Minibinder variants against a Planifilum MarR family regulator

The target is a DNA-binding transcriptional regulator of the MarR family from Planifilum, possibly just one domain of it.

Target sequence: MNSRLAAIQEFESTLRVVFRSIHKDLSDLLGDQMTMAEYHVLKILHRDGSLRITDLAHDLGVSLSHVTNVTDRLEDKGWVVRRRSERDRRSVELHITEAGRKRMDQLLREKEKYFQEKLSSLPTETIHTLNDLLKRLI

Starting binder, 90 residues: SYRLLRRAFVRFRQRYRRELRRRGEEISEEEEENFDRVLFLIDFFGDDDDDNLSREAAFAKLLFDVFFDDDDELLREEFERFIREYRRAQ

Modelled complex:
Amino acid sequence: MNSRLAAIQEFESTLRVVFRSIHKDLSDLLGDQMTMAEYHVLKILHRDGSLRITDLAHDLGVSLSHVTNVTDRLEDKGWVVRRRSERDRRSVELHITEAGRKRMDQLLREKEKYFQEKLSSLPTETIHTLNDLLKRLI
Amino acid sequence: SYRLLRRAFVRFRQRYRRELRRRGEEISEEEEENFDRVLFLIDFFGDDDDDNLSREAAFAKLLFDVFFDDDDELLREEFERFIREYRRAQ
Repeated sequence: MNSRLAAIQEFESTLRVVFRSIHKDLSDLLGDQMTMAEYHVLKILHRDGSLRITDLAHDLGVSLSHVTNVTDRLEDKGWVVRRRSERDRRSVELHITEAGRKRMDQLLREKEKYFQEKLSSLPTETIHTLNDLLKRLI
Repeated sequence: SYRLLRRAFVRFRQRYRRELRRRGEEISEEEEENFDRVLFLIDFFGDDDDDNLSREAAFAKLLFDVFFDDDDELLREEFERFIREYRRAQ
């Protein structure tokens, strides 16, 4: 039936627009002051406290020189510091600073508020229905 | 975990680059940006306390379908390989 096919095509288009909009909005939360790679590092450090430089290279799938660029930027912003590992002094670790922890705490609060505001015009019952419908697509 | 999903997606990206080079091609700037967008959303939405590999794979598939066209046979083939490998890591 052509009307069913048209509705399915419209759904696919709507889904693409919604997720591209979400991506833009979430990127804007980082602003010009934090890259994706920097966000990844801070997220791990916020949870674990420290991170070996070589583990970061594996996470990002990039050379050590590219990792050095990322860590230089984070250190320049005062969010991390480099230290040699007490366990292996040939190994370099990143450690989050108090300023870095505060920046990440702020970002996590902004993340929590994002969906509250994005869905603010929808009644709670409508949000439940949307959740139920979307779960059928998994 | 979403950190493991991210690492697996990075390996998929690297494999796709290698396969293109074997054919005398290069990954496009637009494709690189879309890979970055997917990796960003994996990081942003990732809840490291949630360790449900099936849900994580479903999210990766959703993001792939949102940002990539399905008319690239090599890209889709490598993506499906990544999904099978990730689910099998259970």

The site is mostly helical. The binder's helix 1 lies by target Ile44, Asp59 and Leu60, helix 2 runs across target His23, Leu26, Met36, Tyr39 and His40, and helix 3 meets target Arg16, Phe19 and Arg20. All structures and outcomes here are computed, with each effect inferred by comparing predicted interfaces, and nothing is measured. Mutations are always in the binder, and each variant is made from the incumbent, the best design so far.

1. By the model's reckoning, the Asp43→Pro/Val66→Leu/Phe67→Met/Phe68→Leu variant is a far weaker binder than the starting design. It has no reliable placement on the target. Originally, binder Asp43 hydrogen-bonds to target His40, while binder Val66 and Phe67 rest on target Phe19 and Arg20. Proline could distort helix 2, but no mutation is isolated. The start remains the incumbent.

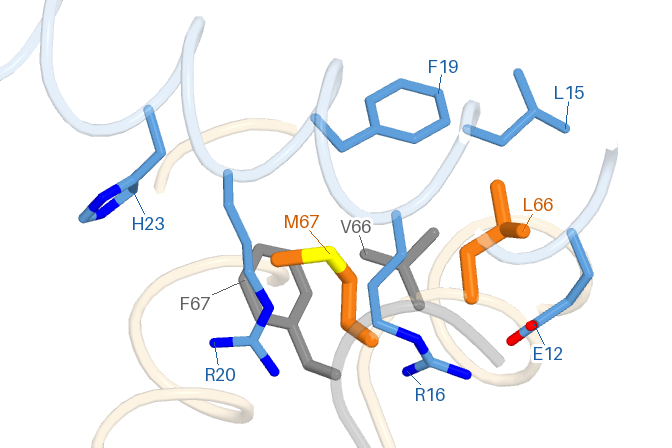
Val66→Leu and Phe67→Met near target Arg16, Phe19, Arg20 and His23, with old side chains gray, new ones orange and target residues blue. Only one of the repeated predictions is pictured each time, with dashes for its possible hydrogen bonds; the text follows the consensus of the predictions, so the two can differ.

2. I'd call Arg3→Lys/Phe40→Lys a heavy loser for predicted binding, and the model cannot dock it with confidence. Binder Arg3 forms a salt bridge with target Asp59, and Phe40 spreads over target His23, Leu26, Ser27, Leu30 and Met36. Putting a charge on that largely nonpolar patch seems the likelier problem, though the mutations are only tested together. Neither is kept.

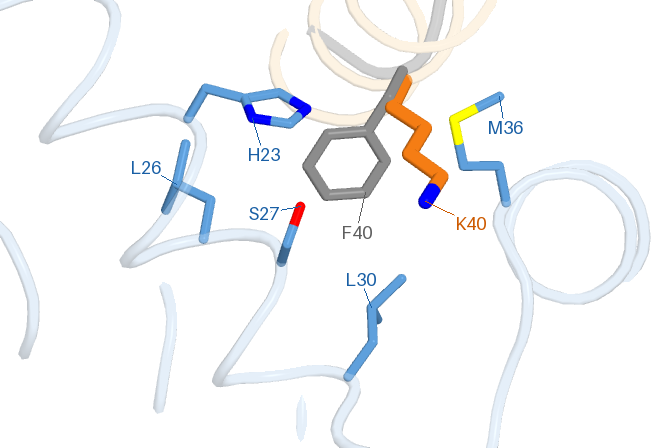
Phe40→Lys, laid onto the earlier design's pose, near target His23, Leu26, Leu30 and Met36.

3. The Leu62→Phe/Phe68→Ser variant shows sharply reduced binding in the prediction. Its position on the target becomes uncertain. In the incumbent, binder Leu62 sits against target Phe19, whereas Phe68, in a loop, only grazes target Arg16. A ring at 62 might crowd the interface, or losing the ring at 68 might loosen the binder's fold. Both are dropped.

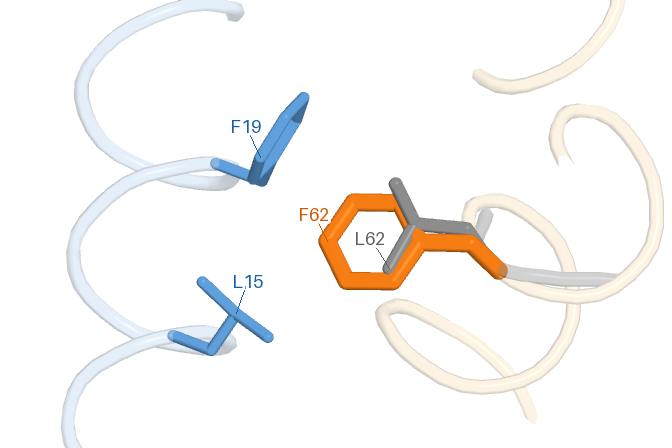
Leu62→Phe beside target Leu15 and Phe19.

4. Comment on Phe67→Tyr: seems to hurt modelled binding badly. Binder Phe67 lies against target Arg20, and with tyrosine no dependable complex emerges. The only addition is a hydroxyl, so the ring tip may lack room or a hydrogen-bonding partner, although the contacts cannot show this. Phenylalanine stays.

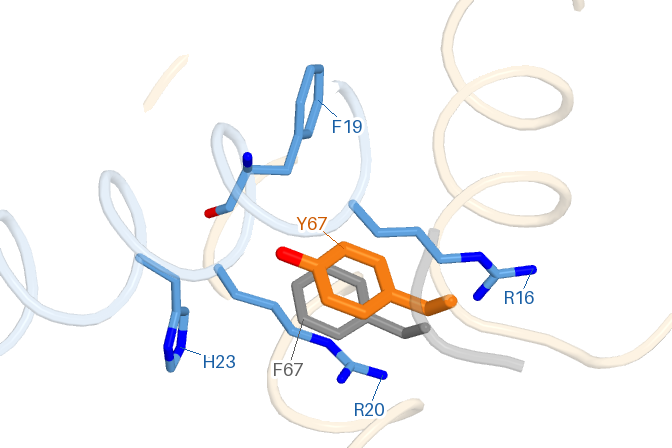
Phe67→Tyr near target Arg16, Phe19, Arg20 and His23.

5. Against the incumbent, Asp36→Arg/Arg37→His/Phe40→Asn/Leu62→Arg likely loses on predicted binding by a wide margin. The original residues touch target Met36, His23, the Leu26 patch and Phe19, respectively, but the variant finds no convincing pose. Binder positions 40 and 62 both turn from hydrophobic to polar, which plausibly removes important packing. Blame cannot be apportioned, and the set is discarded.

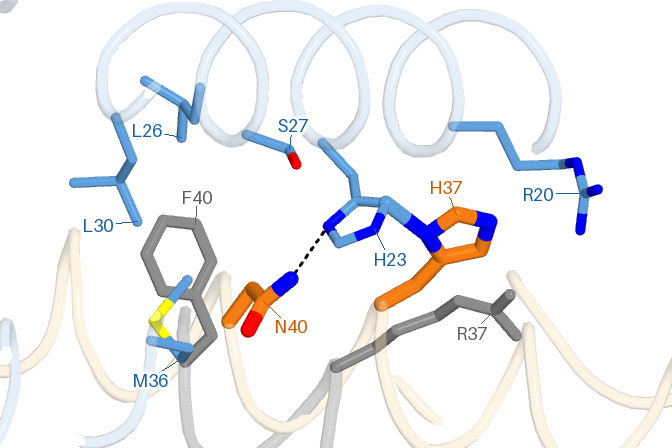
Phe40→Asn and Arg37→His near target Arg20, His23, Leu26 and Met36.

6. Following Ala8→Leu, this binder is expected to bind less tightly. Neither side chain keeps steady contact with the target. Elsewhere in helix 1, binder Val10 gains target Gly61 and binder Arg3 loses target Ile44. The larger residue may nudge the helix, but the contacts offer no direct explanation. Alanine is retained.

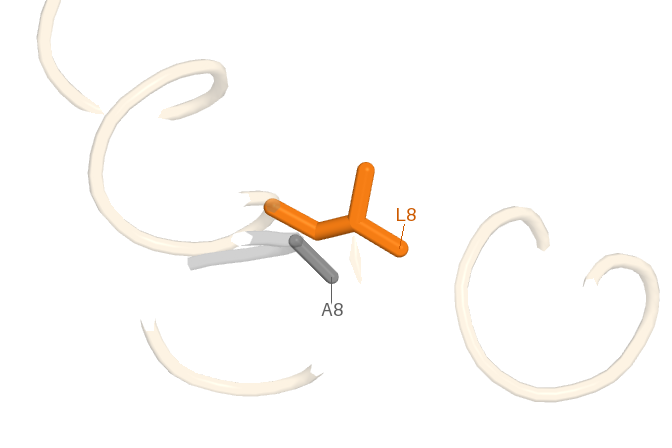
Ala8→Leu, with no target residue close enough to be drawn.

7. By the model's reckoning, the Ala58→Phe variant is a stronger binder than the incumbent. Alanine, in helix 3, hardly reaches target Ile138, while phenylalanine settles against both Leu137 and Ile138 at the target's C-terminus. Covering these aliphatic side chains probably supplies the gain. Binder Arg37 also moves away from the like-charged target Arg20, though binder Asp48 loses its packing with target Arg47. This becomes the incumbent.

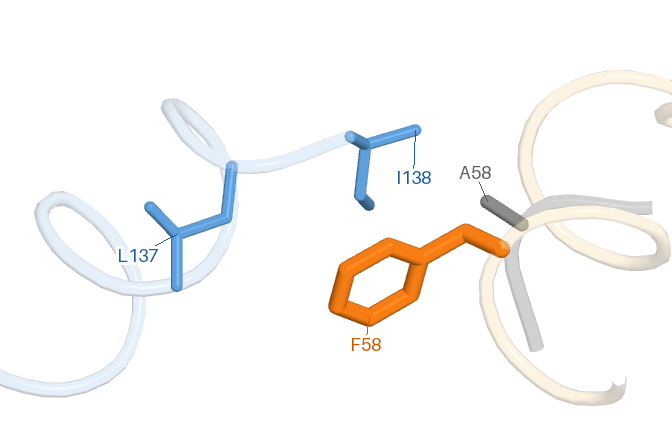
Ala58→Phe beside target Leu137 and Ile138.

8. I'd call Ser54→Arg/Asp65→Met a winner for predicted binding. Binder Ser54 only brushes target Ile138, whereas arginine lies along it and hydrogen-bonds to its backbone. Methionine keeps the backbone hydrogen bond that binder Asp65 makes with target Arg16 and adds packing on target Glu12, Leu15 and Arg16. It also removes an acid near Glu12. Either longer side chain could be responsible, and both are carried forward.

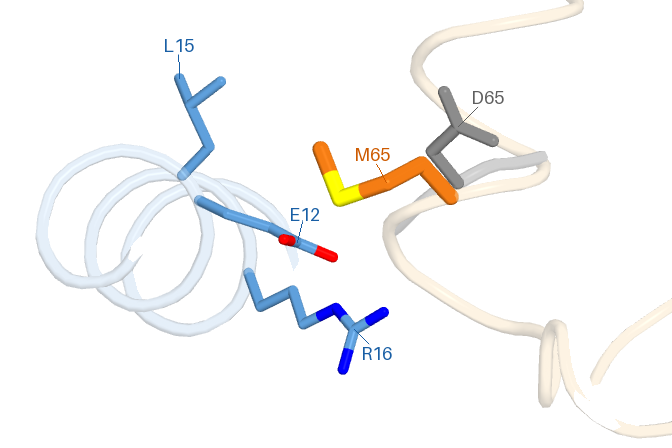
Asp65→Met beside target Glu12, Leu15 and Arg16.

9. The Phe45→Tyr variant shows greatly reduced binding in the model. Both rings contact target Ile22, Leu26 and Phe115, so I infer that the hydroxyl is costly to bury in this nonpolar pocket. The damage seems to spread, since binder Phe40, Asp48 and Met65 lose packing with target Tyr39, Arg47 and Arg16, respectively. The incumbent stands.

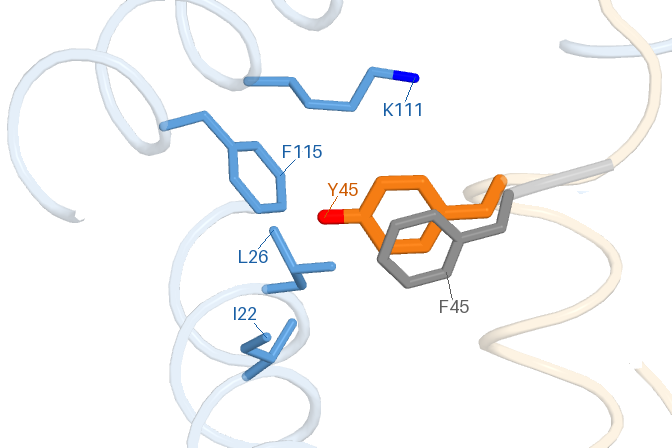
Phe45→Tyr among target Ile22, Leu26, Lys111 and Phe115.

10. Comment on Arg7→Lys/Leu62→Arg: seems very harmful to predicted binding. No trustworthy pose results. In the incumbent, binder Arg7 forms a salt bridge with target Asp59, touches target His58 and hydrogen-bonds to the backbone of target Asp55. Lysine keeps the charge but may not span those partners. Arginine at 62 again puts a charge where leucine meets target Phe19, as in variant 5. Neither mutation is isolated or kept.

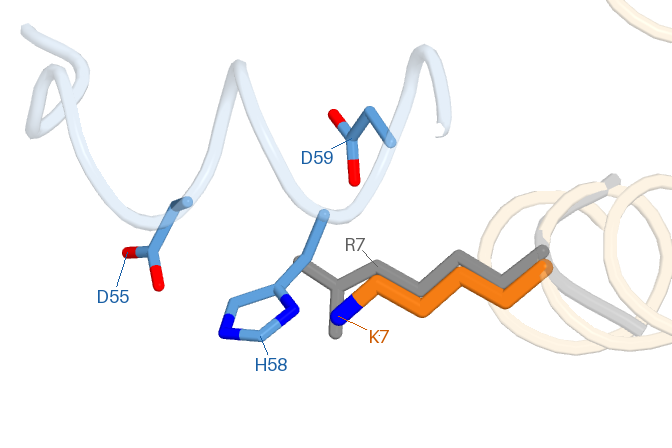
Arg7→Lys, laid onto the earlier design's pose, near target Asp55, His58 and Asp59.

11. Against the incumbent, Asp43→Leu/Phe44→Met likely ties on modelled binding. Leucine still packs with target Tyr39 and His40 but cannot make the aspartate's hydrogen bond to His40. Methionine retains contact with target Leu26 and Tyr39 and the backbone hydrogen bond to target Lys111, while losing packing there. The salt bridge to target Asp59 made by binder Arg3 gives way to one from Arg6, and binder Leu39 gains target Met36 and His40. These exchanges appear to cancel, and the incumbent is unchanged.

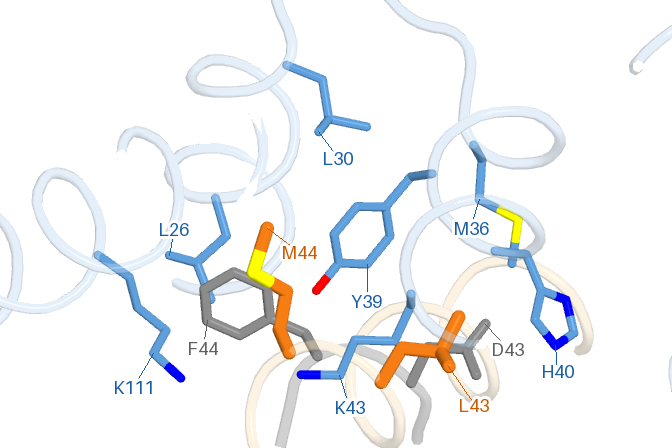
Phe44→Met and Asp43→Leu near target Leu26, Tyr39, His40, Lys43 and Lys111.

12. Following Asp43→Leu alone, this binder is expected to hold the target less tightly. Leucine loses both the hydrogen bond to target His40 and the packing with target Tyr39. Binder Arg3 also leaves target Ile44 and Asp59, pairing with target Asp48. Comparison with variant 11 suggests that methionine at 44 offsets the cost of leucine at 43. The mutation is not adopted.

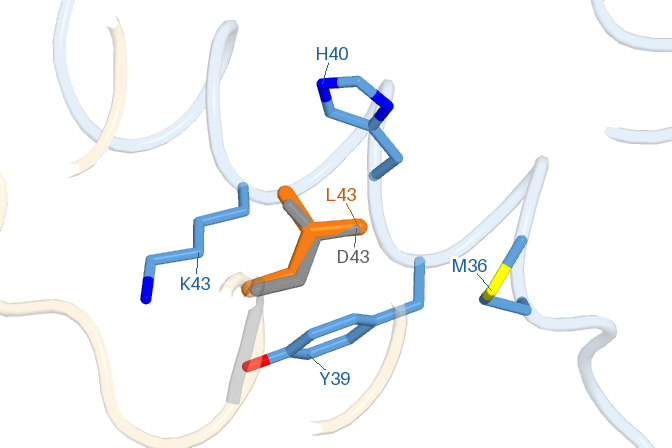
Asp43→Leu beside target Met36, Tyr39, His40 and Lys43.

13. By the model's reckoning, the Asp43→Leu/Arg55→Ala variant is a weaker binder than the incumbent. Leucine now packs against target Tyr39, His40 and Lys43, still without the hydrogen bond to His40, and binder Gln14 loses its hydrogen bond to the backbone of target Gly61. Binder position 55 only skims target Ile138 as either residue. Alanine there apparently does not rescue the leucine, and the pair is set aside.

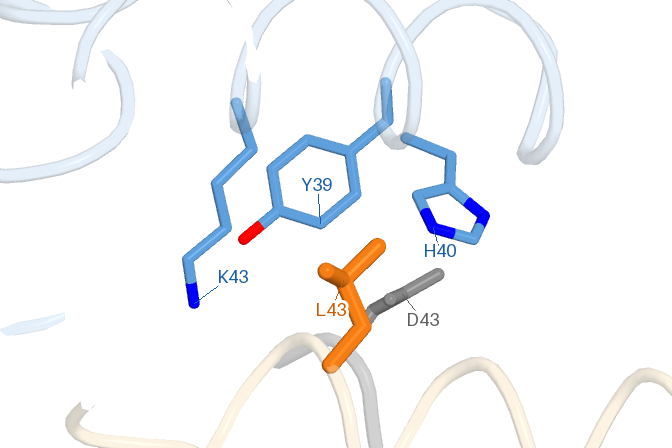
Asp43→Leu beside target Tyr39, His40 and Lys43.

14. I'd call Phe44→Tyr/Arg54→Tyr/Leu62→Ala/Val66→Thr a heavy loser for predicted binding. Binder Tyr44 adds a hydrogen bond to the backbone of target Lys111 and trades target Tyr39 for Phe115. Binder Tyr54, however, abandons the hold that arginine has on target Ile138. Binder Ala62 and Thr66 still meet target Phe19 but offer less hydrophobic surface, and Thr66 loses packing with target Arg16. The helix 3 losses plausibly outweigh the new bond. None is kept.

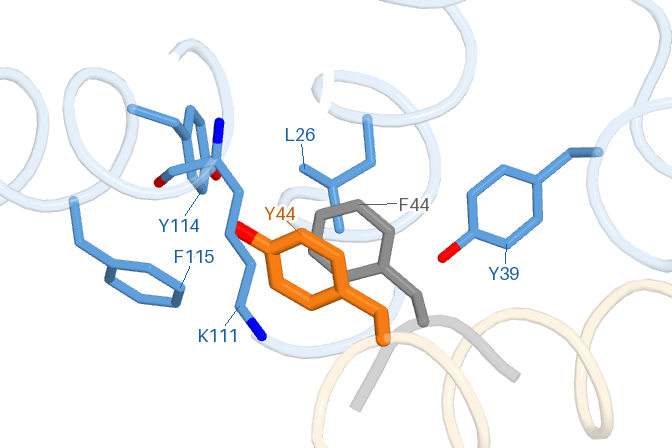
Phe44→Tyr near target Leu26, Tyr39, Lys111, Tyr114 and Phe115.

15. The Asp43→Leu/Phe44→Met/Phe45→Leu/Arg55→Ala variant shows improved binding in the prediction. Binder Leu43 gives up the hydrogen bond to target His40 but packs with target Tyr39, His40 and Lys43, and Met44 preserves the phenylalanine's contacts. Binder Leu45 keeps target Leu26 and Phe115 while releasing Ile22, and Ala55 now rests on target Ile138. Binder Arg3 switches to target Asp48, as Arg6 pairs with target Asp59. Smaller residues at 44 and 45 may let helix 2 seat better. Only Phe45→Leu is new, but it is never tested alone, so the credit belongs to the combination. This is the new incumbent.

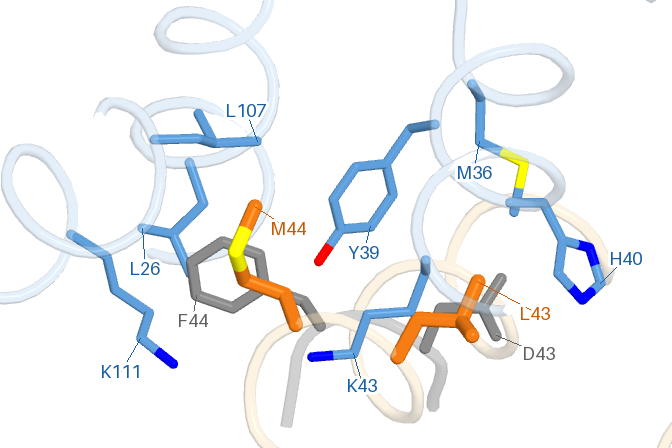
Phe44→Met and Asp43→Leu near target Leu26, Tyr39, His40, Lys43 and Lys111.

16. Comment on Leu45→Ile: seems not to matter for predicted binding. Both isomers contact target Leu26 and Phe115, although binder Arg3 loses its salt bridge to target Asp48. The pocket appears to accept either branching pattern in a nonpolar side chain of this size. Leucine stays.

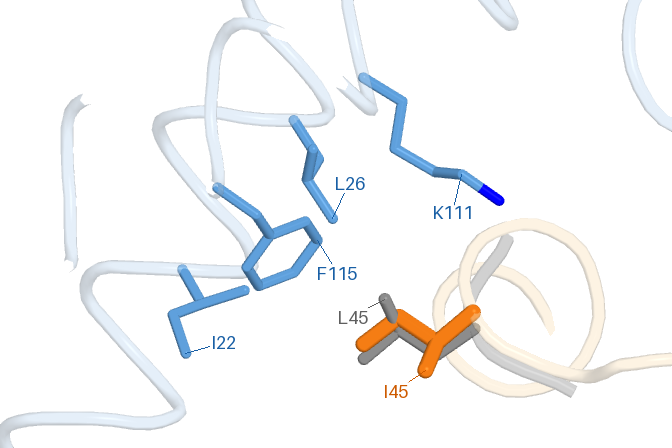
Leu45→Ile among target Ile22, Leu26, Lys111 and Phe115.

17. Against the incumbent, Val10→Ile likely ties on computed binding. Valine only grazes target Asp59, Leu60 and Gly61, and the longer isoleucine reaches Leu60 properly. In exchange, binder Arg7 and Gln14 lose packing with target Asp59 and Gly61, which may cancel the gain. Valine is retained.

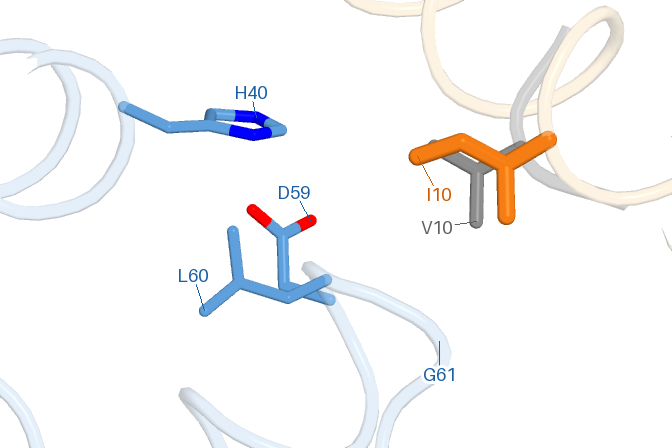
Val10→Ile near target His40, Asp59, Leu60 and Gly61.

18. Following Arg37→Ser/Leu45→Met/Met65→Ala/Val66→Trp, this binder is expected to bind far less tightly. Binder Ser37 adds a hydrogen bond to target His23, and Met45 trades target Phe115 for Ile22. Binder Ala65 gives up methionine's packing with target Glu12, Leu15 and Arg16. Binder Trp66 still touches target Arg16 and Phe19 but loses the backbone hydrogen bond to target Arg20, and binder Leu63 comes off Phe19. A cavity beside a bulky ring may unseat helix 3, though no mutation is isolated. The incumbent stands.

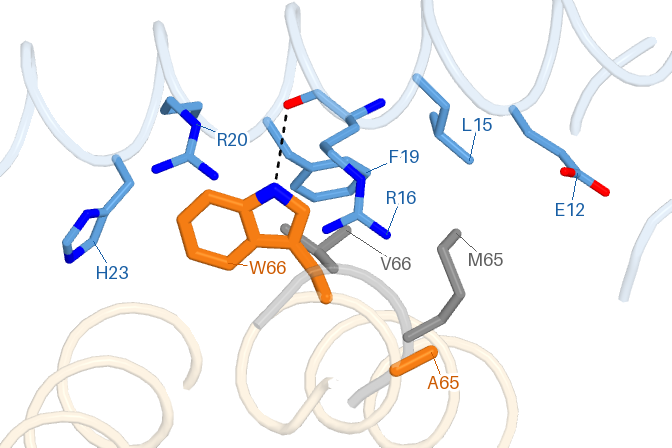
Val66→Trp and Met65→Ala near target Glu12, Leu15, Arg16, Phe19 and Arg20.

The best design overall is variant 15, carrying Asp43→Leu/Phe44→Met/Phe45→Leu/Ser54→Arg/Arg55→Ala/Ala58→Phe/Asp65→Met. It is predicted to bind far better than the start, with a confidently modelled interface.

Final sequence: SYRLLRRAFVRFRQRYRRELRRRGEEISEEEEENFDRVLFLILMLGDDDDDNLRAEAFFAKLLFMVFFDDDDELLREEFERFIREYRRAQ

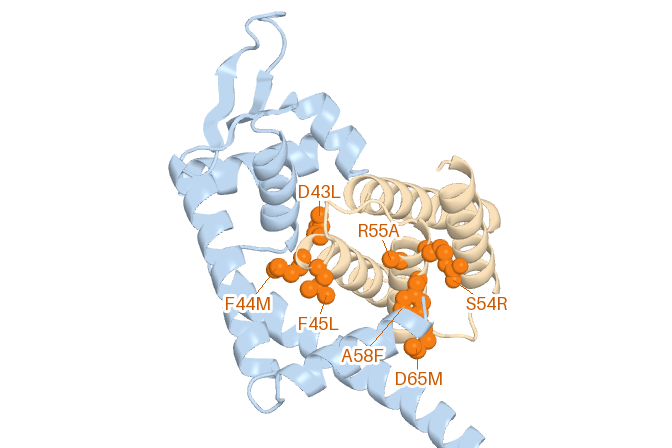
The whole final complex, with the target pale blue, the binder pale orange and side chains that differ from the start as orange spheres.

For this target, the predictions favor a hydrophobic binder face with polar contacts at its edges. On helix 2, they favor phenylalanine at 40 over target Leu26, Leu30 and Met36, and leucine or isoleucine at 45 against target Leu26 and Phe115. Leucine at 43, by target Tyr39 and His40, is favored only in combination with methionine at 44 and the changes at 45 and 55.

On helix 3, the clearest single predicted gain is phenylalanine at 58, covering target Leu137 and Ile138. Arginine at 54 and methionine at 65 are favored as a pair, reaching target Ile138 and Leu15. Binder Leu62, Leu63, Val66 and Phe67 provide nonpolar cover for target Phe19 and Arg20. On helix 1, the best design keeps arginines at 3, 6 and 7, facing target Asp48 and Asp59.

The predictions disfavor tyrosine at binder positions 45 and 67, leucine at 8, and leucine alone at 43. On weaker evidence from combined mutations, they also argue against polar or charged residues at 40 and 62, proline at 43, and shrinking position 65 while enlarging 66.